User: How does a binder grip a helical surface where a few nonpolar side chains lie between lysines at one end and acidic residues at the other? The target is UPF0437 protein AZC_3451 from Azorhizobium caulinodans.

Target sequence: MSDIETLKAEIKKLSAKSVNAKMNLHDLSEDLPTNWQSILEVAQETYNTFKTLEDARKKLKELEAGAAA

Starting minibinder, 92 residues: SELYLSEAELKELLLEFIEIVVKGGSSEYIDRILSKLSVAELKILASLLKKEIVALVERGEDEYYGKYKRLREQIYAAYRKQKALDEAAAQQ

Advisor: It has to cover the nonpolar patch, target Ala16, Val19 and Met23, while accommodating the charges of target Asp27, Glu30 and Asp31. This binder faces the site with helices 3 and 4. Every structure and binding outcome here is computed rather than measured.

User: On binder helix 4, Arg72 lies against target Met23 and forms a salt bridge with target Asp27, while Tyr79 touches target Glu30 and hydrogen-bonds to target Asp31. Could Arg72Met+Tyr79Asn weaken the interaction?

Advisor: Yes, it is predicted to weaken it greatly, so the start remains the working design. Met72 only grazes target Met23, and Asn79 has no lasting contact. Losing the salt bridge is a plausible cause, though the pair does not separate the two swaps.

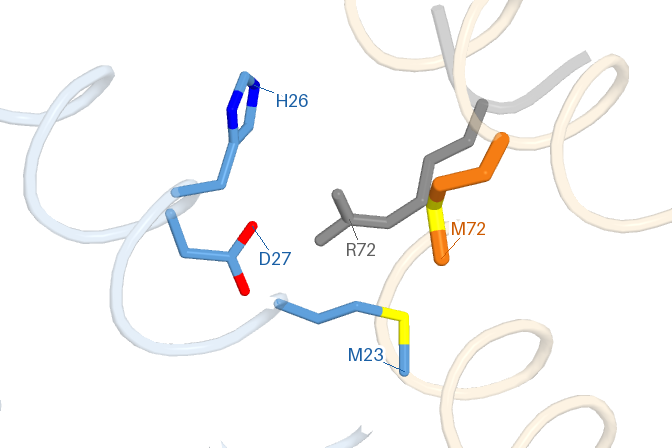
Arg72Met near target Met23, His26 and Asp27, with the old side chain gray, the new one orange and target residues blue. Here and below, any dashes link polar atoms that lie close in one sampled model; a bond that most other predictions lack is treated as absent in the text.

User: Binder Tyr65 brushes target Val19 and Lys22. Binder Tyr76 rests on target His26 and Glu30 and hydrogen-bonds to target Asp27. Is Tyr65Glu+Tyr76Asn expected to increase affinity?

Advisor: No, a decrease is expected. Glu65 has no stable partner, and Asn76 trades the ring's contacts for a hydrogen bond to target His26. A small amide probably cannot replace that broad packing surface, although Glu65 may also contribute.

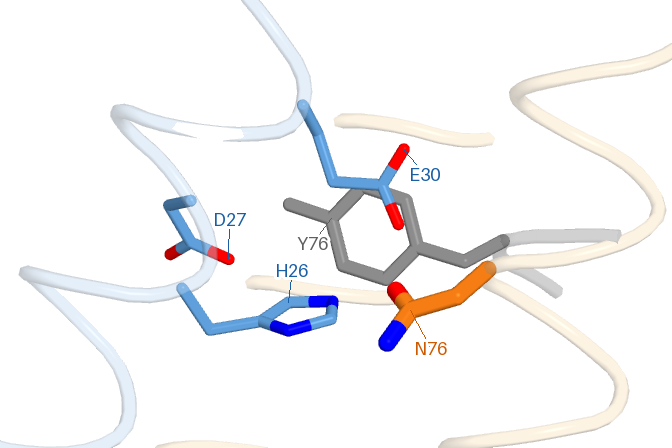
Tyr76Asn beside target His26, Asp27 and Glu30.

User: Lys50, on binder helix 3, touches target Met23, hydrogen-bonds to target Asn24 and pairs with target Asp27. Would you expect Lys50Ile+Tyr65Arg to loosen the hold?

Advisor: Yes, the predicted hold loosens sharply, and the binder cannot be placed reliably. Isoleucine cannot make lysine's polar bonds, which may matter, but Arg65 could share the blame.

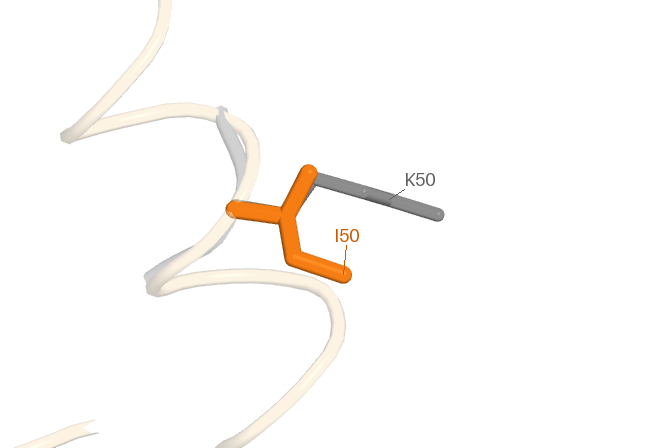
Lys50Ile, with the old binder overlaid on the new pose and no target residue near enough to draw.

User: Binder Ile53, on helix 3, shares target Met23 with binder Arg72. Is Ile53Met+Arg72Met predicted to improve on the working design?

Advisor: No, it is a large predicted step backward, with no trustworthy bound arrangement. Both variants containing Arg72Met fare badly, which suggests that the arginine matters and leaves the effect of Ile53Met unresolved.

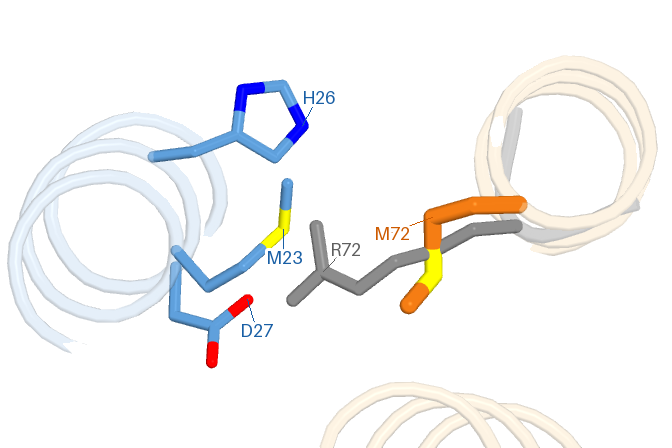
Arg72Met with target Met23, His26 and Asp27.

User: Lys83, on binder helix 4, hydrogen-bonds to the backbone of target Glu30 and Leu32. Could Tyr65Ile+Lys83Tyr, which also replaces the tyrosine near target Val19, weaken the interaction?

Advisor: Yes, modelled binding is far weaker, and the complex is too uncertain to read contacts from. Removing a positive charge near the acidic patch may hurt, as may losing the ring of binder Tyr65.

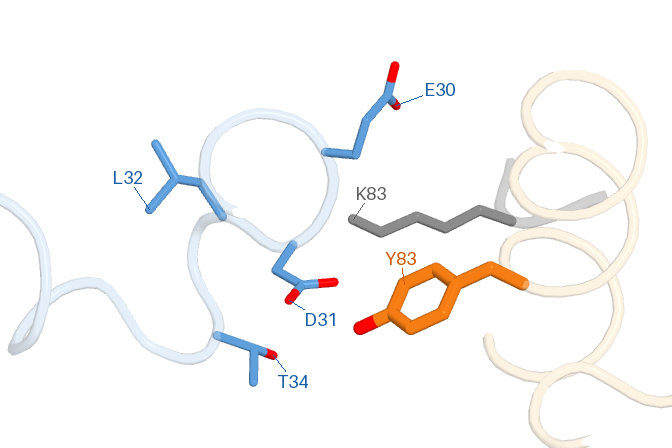
Lys83Tyr near target Glu30, Asp31, Leu32 and Thr34.

User: Ser47, on binder helix 3, has no regular target contact, while binder Tyr79 meets target Glu30 and Asp31. Is Ser47Asn+Tyr79Ile expected to increase affinity?

Advisor: Yes, an increase is expected, and this becomes the working design. Neither new residue touches the target consistently. Binder Tyr76 gains packing against target Asp27, while binder Lys50 loses its salt bridge there. These contacts do not explain the gain, and neither swap can be credited alone.

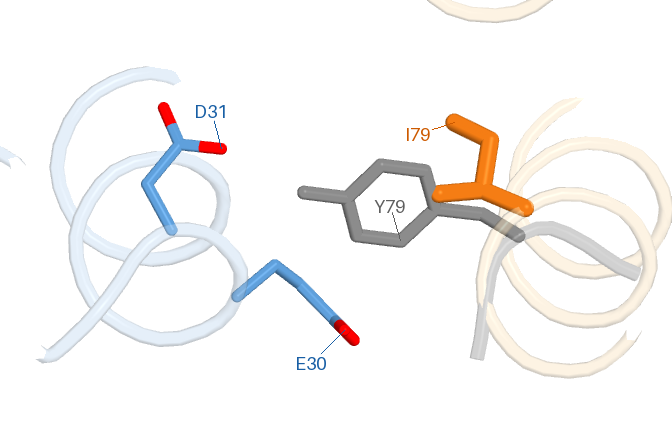
Tyr79Ile alongside target Glu30 and Asp31.

User: Binder Arg72 still engages target Met23 and Asp27. Would you expect Arg72Lys to loosen the hold?

Advisor: Yes, it loosens greatly in the prediction. Lys72 keeps both the packing and the salt bridge, but binder Val57 loses target Ser15 and binder Tyr76 loses target His26. Charge alone seems insufficient: arginine's longer reach and flat guanidinium group may help seat the surrounding interface.

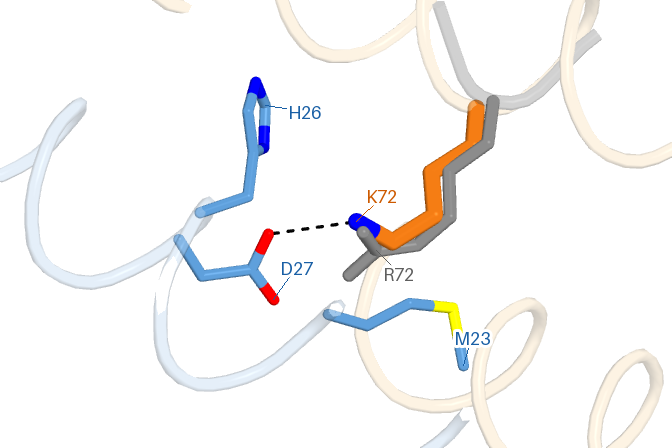
Arg72Lys facing target Met23, His26 and Asp27.

User: Binder Lys50 now touches target Met23 and hydrogen-bonds to target Asn24. Is Lys50His predicted to be an improvement?

Advisor: No, it is predicted to be far worse, and no dependable placement emerges. Histidine is shorter, stiffer and mostly neutral, so it probably cannot both lie along the methionine and reach the asparagine.

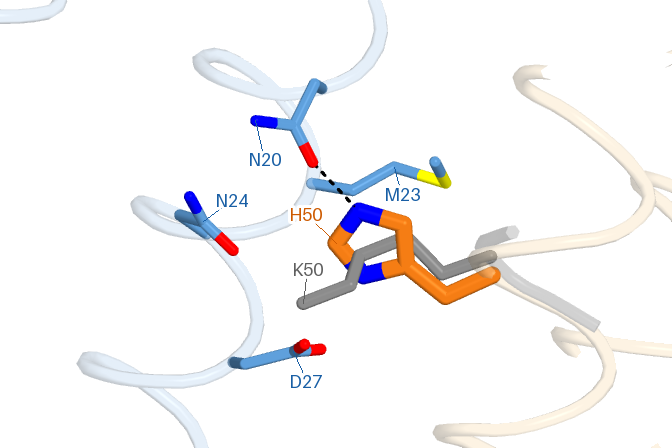
Lys50His near target Asn20, Met23, Asn24 and Asp27.

User: Arg80, on binder helix 4, forms a salt bridge with target Glu30. Could the combination Lys50His+Arg80Asn weaken the interaction?

Advisor: Yes, predicted binding falls far below the working design, again without a reliable complex. Asparagine cannot form a salt bridge, but Lys50His does badly by itself, so the cost of Arg80Asn is unknown.

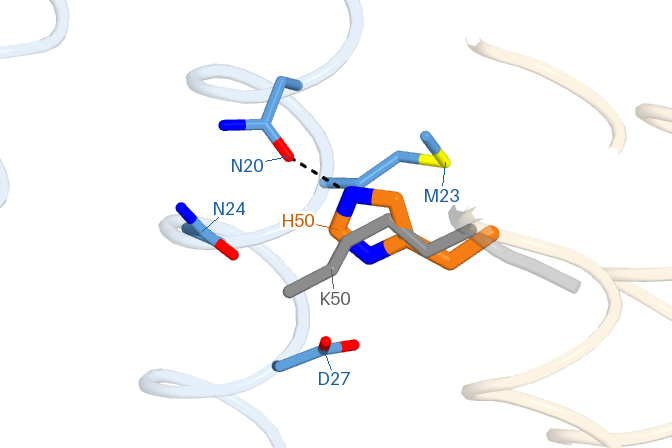
Lys50His in the paired variant, with target Asn20, Met23, Asn24 and Asp27.

User: Glu58, on binder helix 3, rests against target Ala16. Is Glu58Arg expected to increase affinity?

Advisor: No, little change is expected, and the working design keeps Glu58. Arg58 only skims target Lys12 and Ala16. Tolerance of a charge reversal suggests that this edge position contributes little.

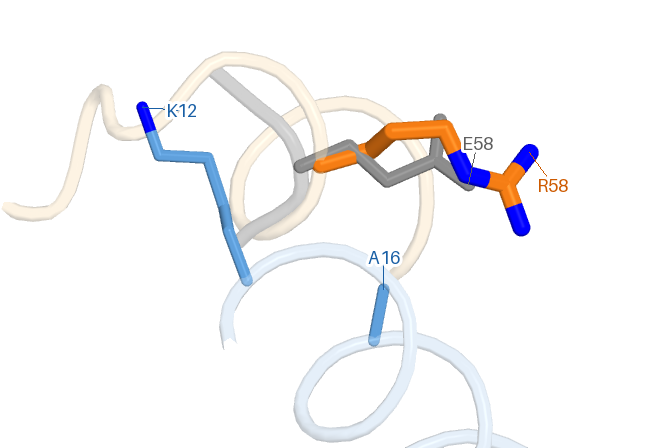
Glu58Arg beside target Lys12 and Ala16.

User: Lys69, on binder helix 4, sits near the like charge of target Lys22, and binder Tyr76 covers target His26, Asp27 and Glu30. Would you expect Lys69Phe+Tyr76Arg to loosen the hold?

Advisor: Yes, the computed hold loosens. Yet Phe69 lies against target Val19 and Met23, and Arg76 forms salt bridges with target Asp27, Glu30 and Asp31, so the contacts offer no clear explanation. Exposed salt bridges may not repay the loss of aromatic packing, or Phe69 may fit poorly.

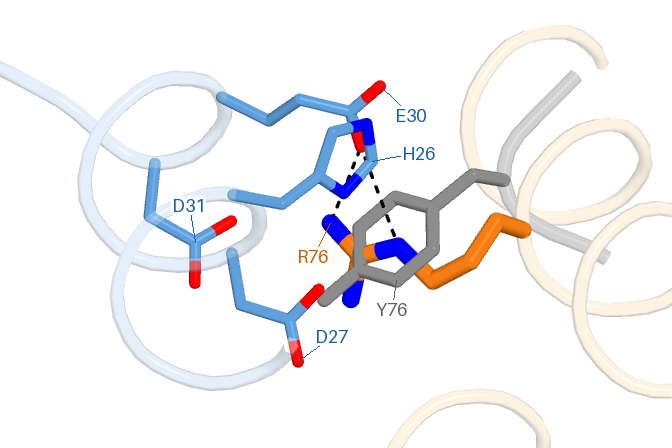
Tyr76Arg among target His26, Asp27, Glu30 and Asp31.

User: Besides its packing, binder Tyr76 hydrogen-bonds to target Asp27. Is Tyr76Trp predicted to improve on the working design?

Advisor: Yes, it is a predicted improvement and is carried forward. Trp76 keeps that hydrogen bond and covers the same target His26, Asp27 and Glu30, though binder Glu58 slips off target Ala16. The larger indole probably buries more surface while still offering a hydrogen-bond donor.

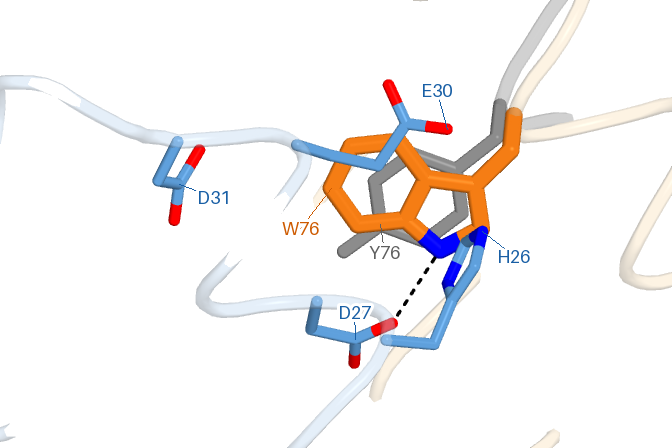
Tyr76Trp with target His26, Asp27, Glu30 and Asp31.

User: Arg59, on binder helix 3, just reaches target Lys12, and binder Lys69 remains near target Lys22. Could Arg59Lys+Lys69Met weaken the interaction?

Advisor: Unlikely; it is predicted to strengthen it slightly, and both swaps join the working design. Lys59 still grazes target Lys12, and Met69 lightly touches target Met23. Binder Tyr65 now settles against target Val19 and hydrogen-bonds to target Lys22, and binder Glu58 regains target Ala16. Relief of charge repulsion is a plausible reason, though neither swap is tested alone.

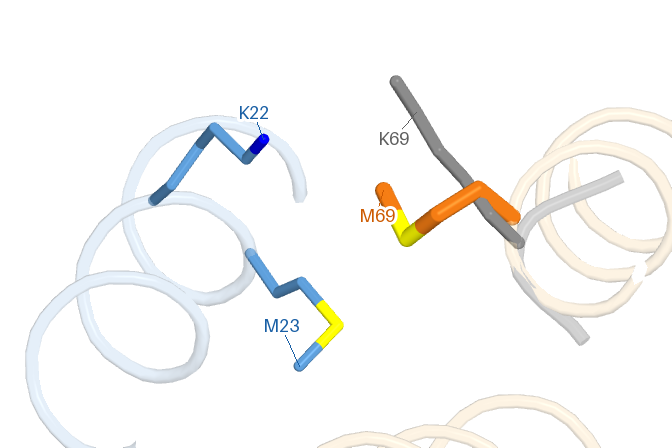
Lys69Met near target Lys22 and Met23.

User: Ser26, in a binder loop, makes no sustained target contact. Is Ser26Asp expected to increase affinity?

Advisor: No, essentially no change is expected, so Ser26 stays. The aspartate finds no steady partner either, which probably explains the result. Binder Glu58 loses target Ala16 and binder Lys83 loses a salt bridge with target Asp31, without evident cost.

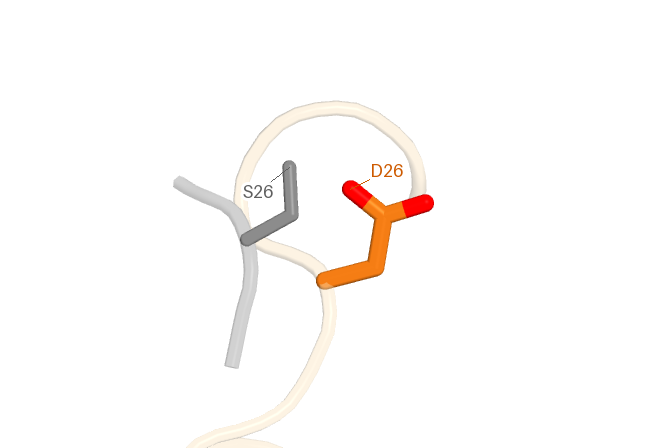
Ser26Asp, with no target residue close enough to draw.

User: Which design is best overall?

Advisor: The one carrying Ser47Asn+Arg59Lys+Lys69Met+Tyr76Trp+Tyr79Ile. It is predicted to bind far better than the start, and its interface is modelled with confidence.

Final sequence: SELYLSEAELKELLLEFIEIVVKGGSSEYIDRILSKLSVAELKILANLLKKEIVALVEKGEDEYYGKYMRLREQIWAAIRKQKALDEAAAQQ

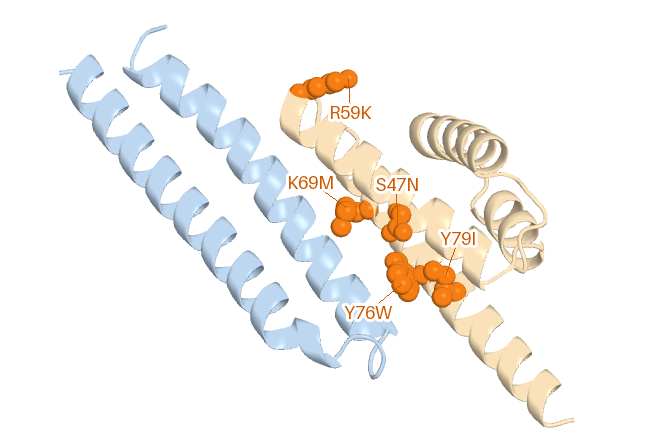
The whole final complex, with the target pale blue, the binder pale orange and side chains that differ from the start as orange spheres.

User: What does this target want from a binder?

Advisor: The predictions favor long, positive side chains that lie across target Met23 and end in polar bonds: binder Lys50 to target Asn24, and binder Arg72 to target Asp27. At binder position 76 they favor a large aromatic donor over target His26, Asp27 and Glu30, with tryptophan ahead of tyrosine.

Binder Ile53, Val54, Val57 and Tyr65 cover the stretch from target Ser15 to Met23, while binder Lys43, Arg80 and Lys83 pair with target Glu30 or Asp31, though no variant isolates their contributions. Paired swaps tentatively support methionine at binder position 69 and suggest that position 79 needs no tyrosine.

The predictions argue against histidine at binder position 50, against even lysine at 72, and, less firmly, against trading the ring at 76 for a small amide or extra salt bridges.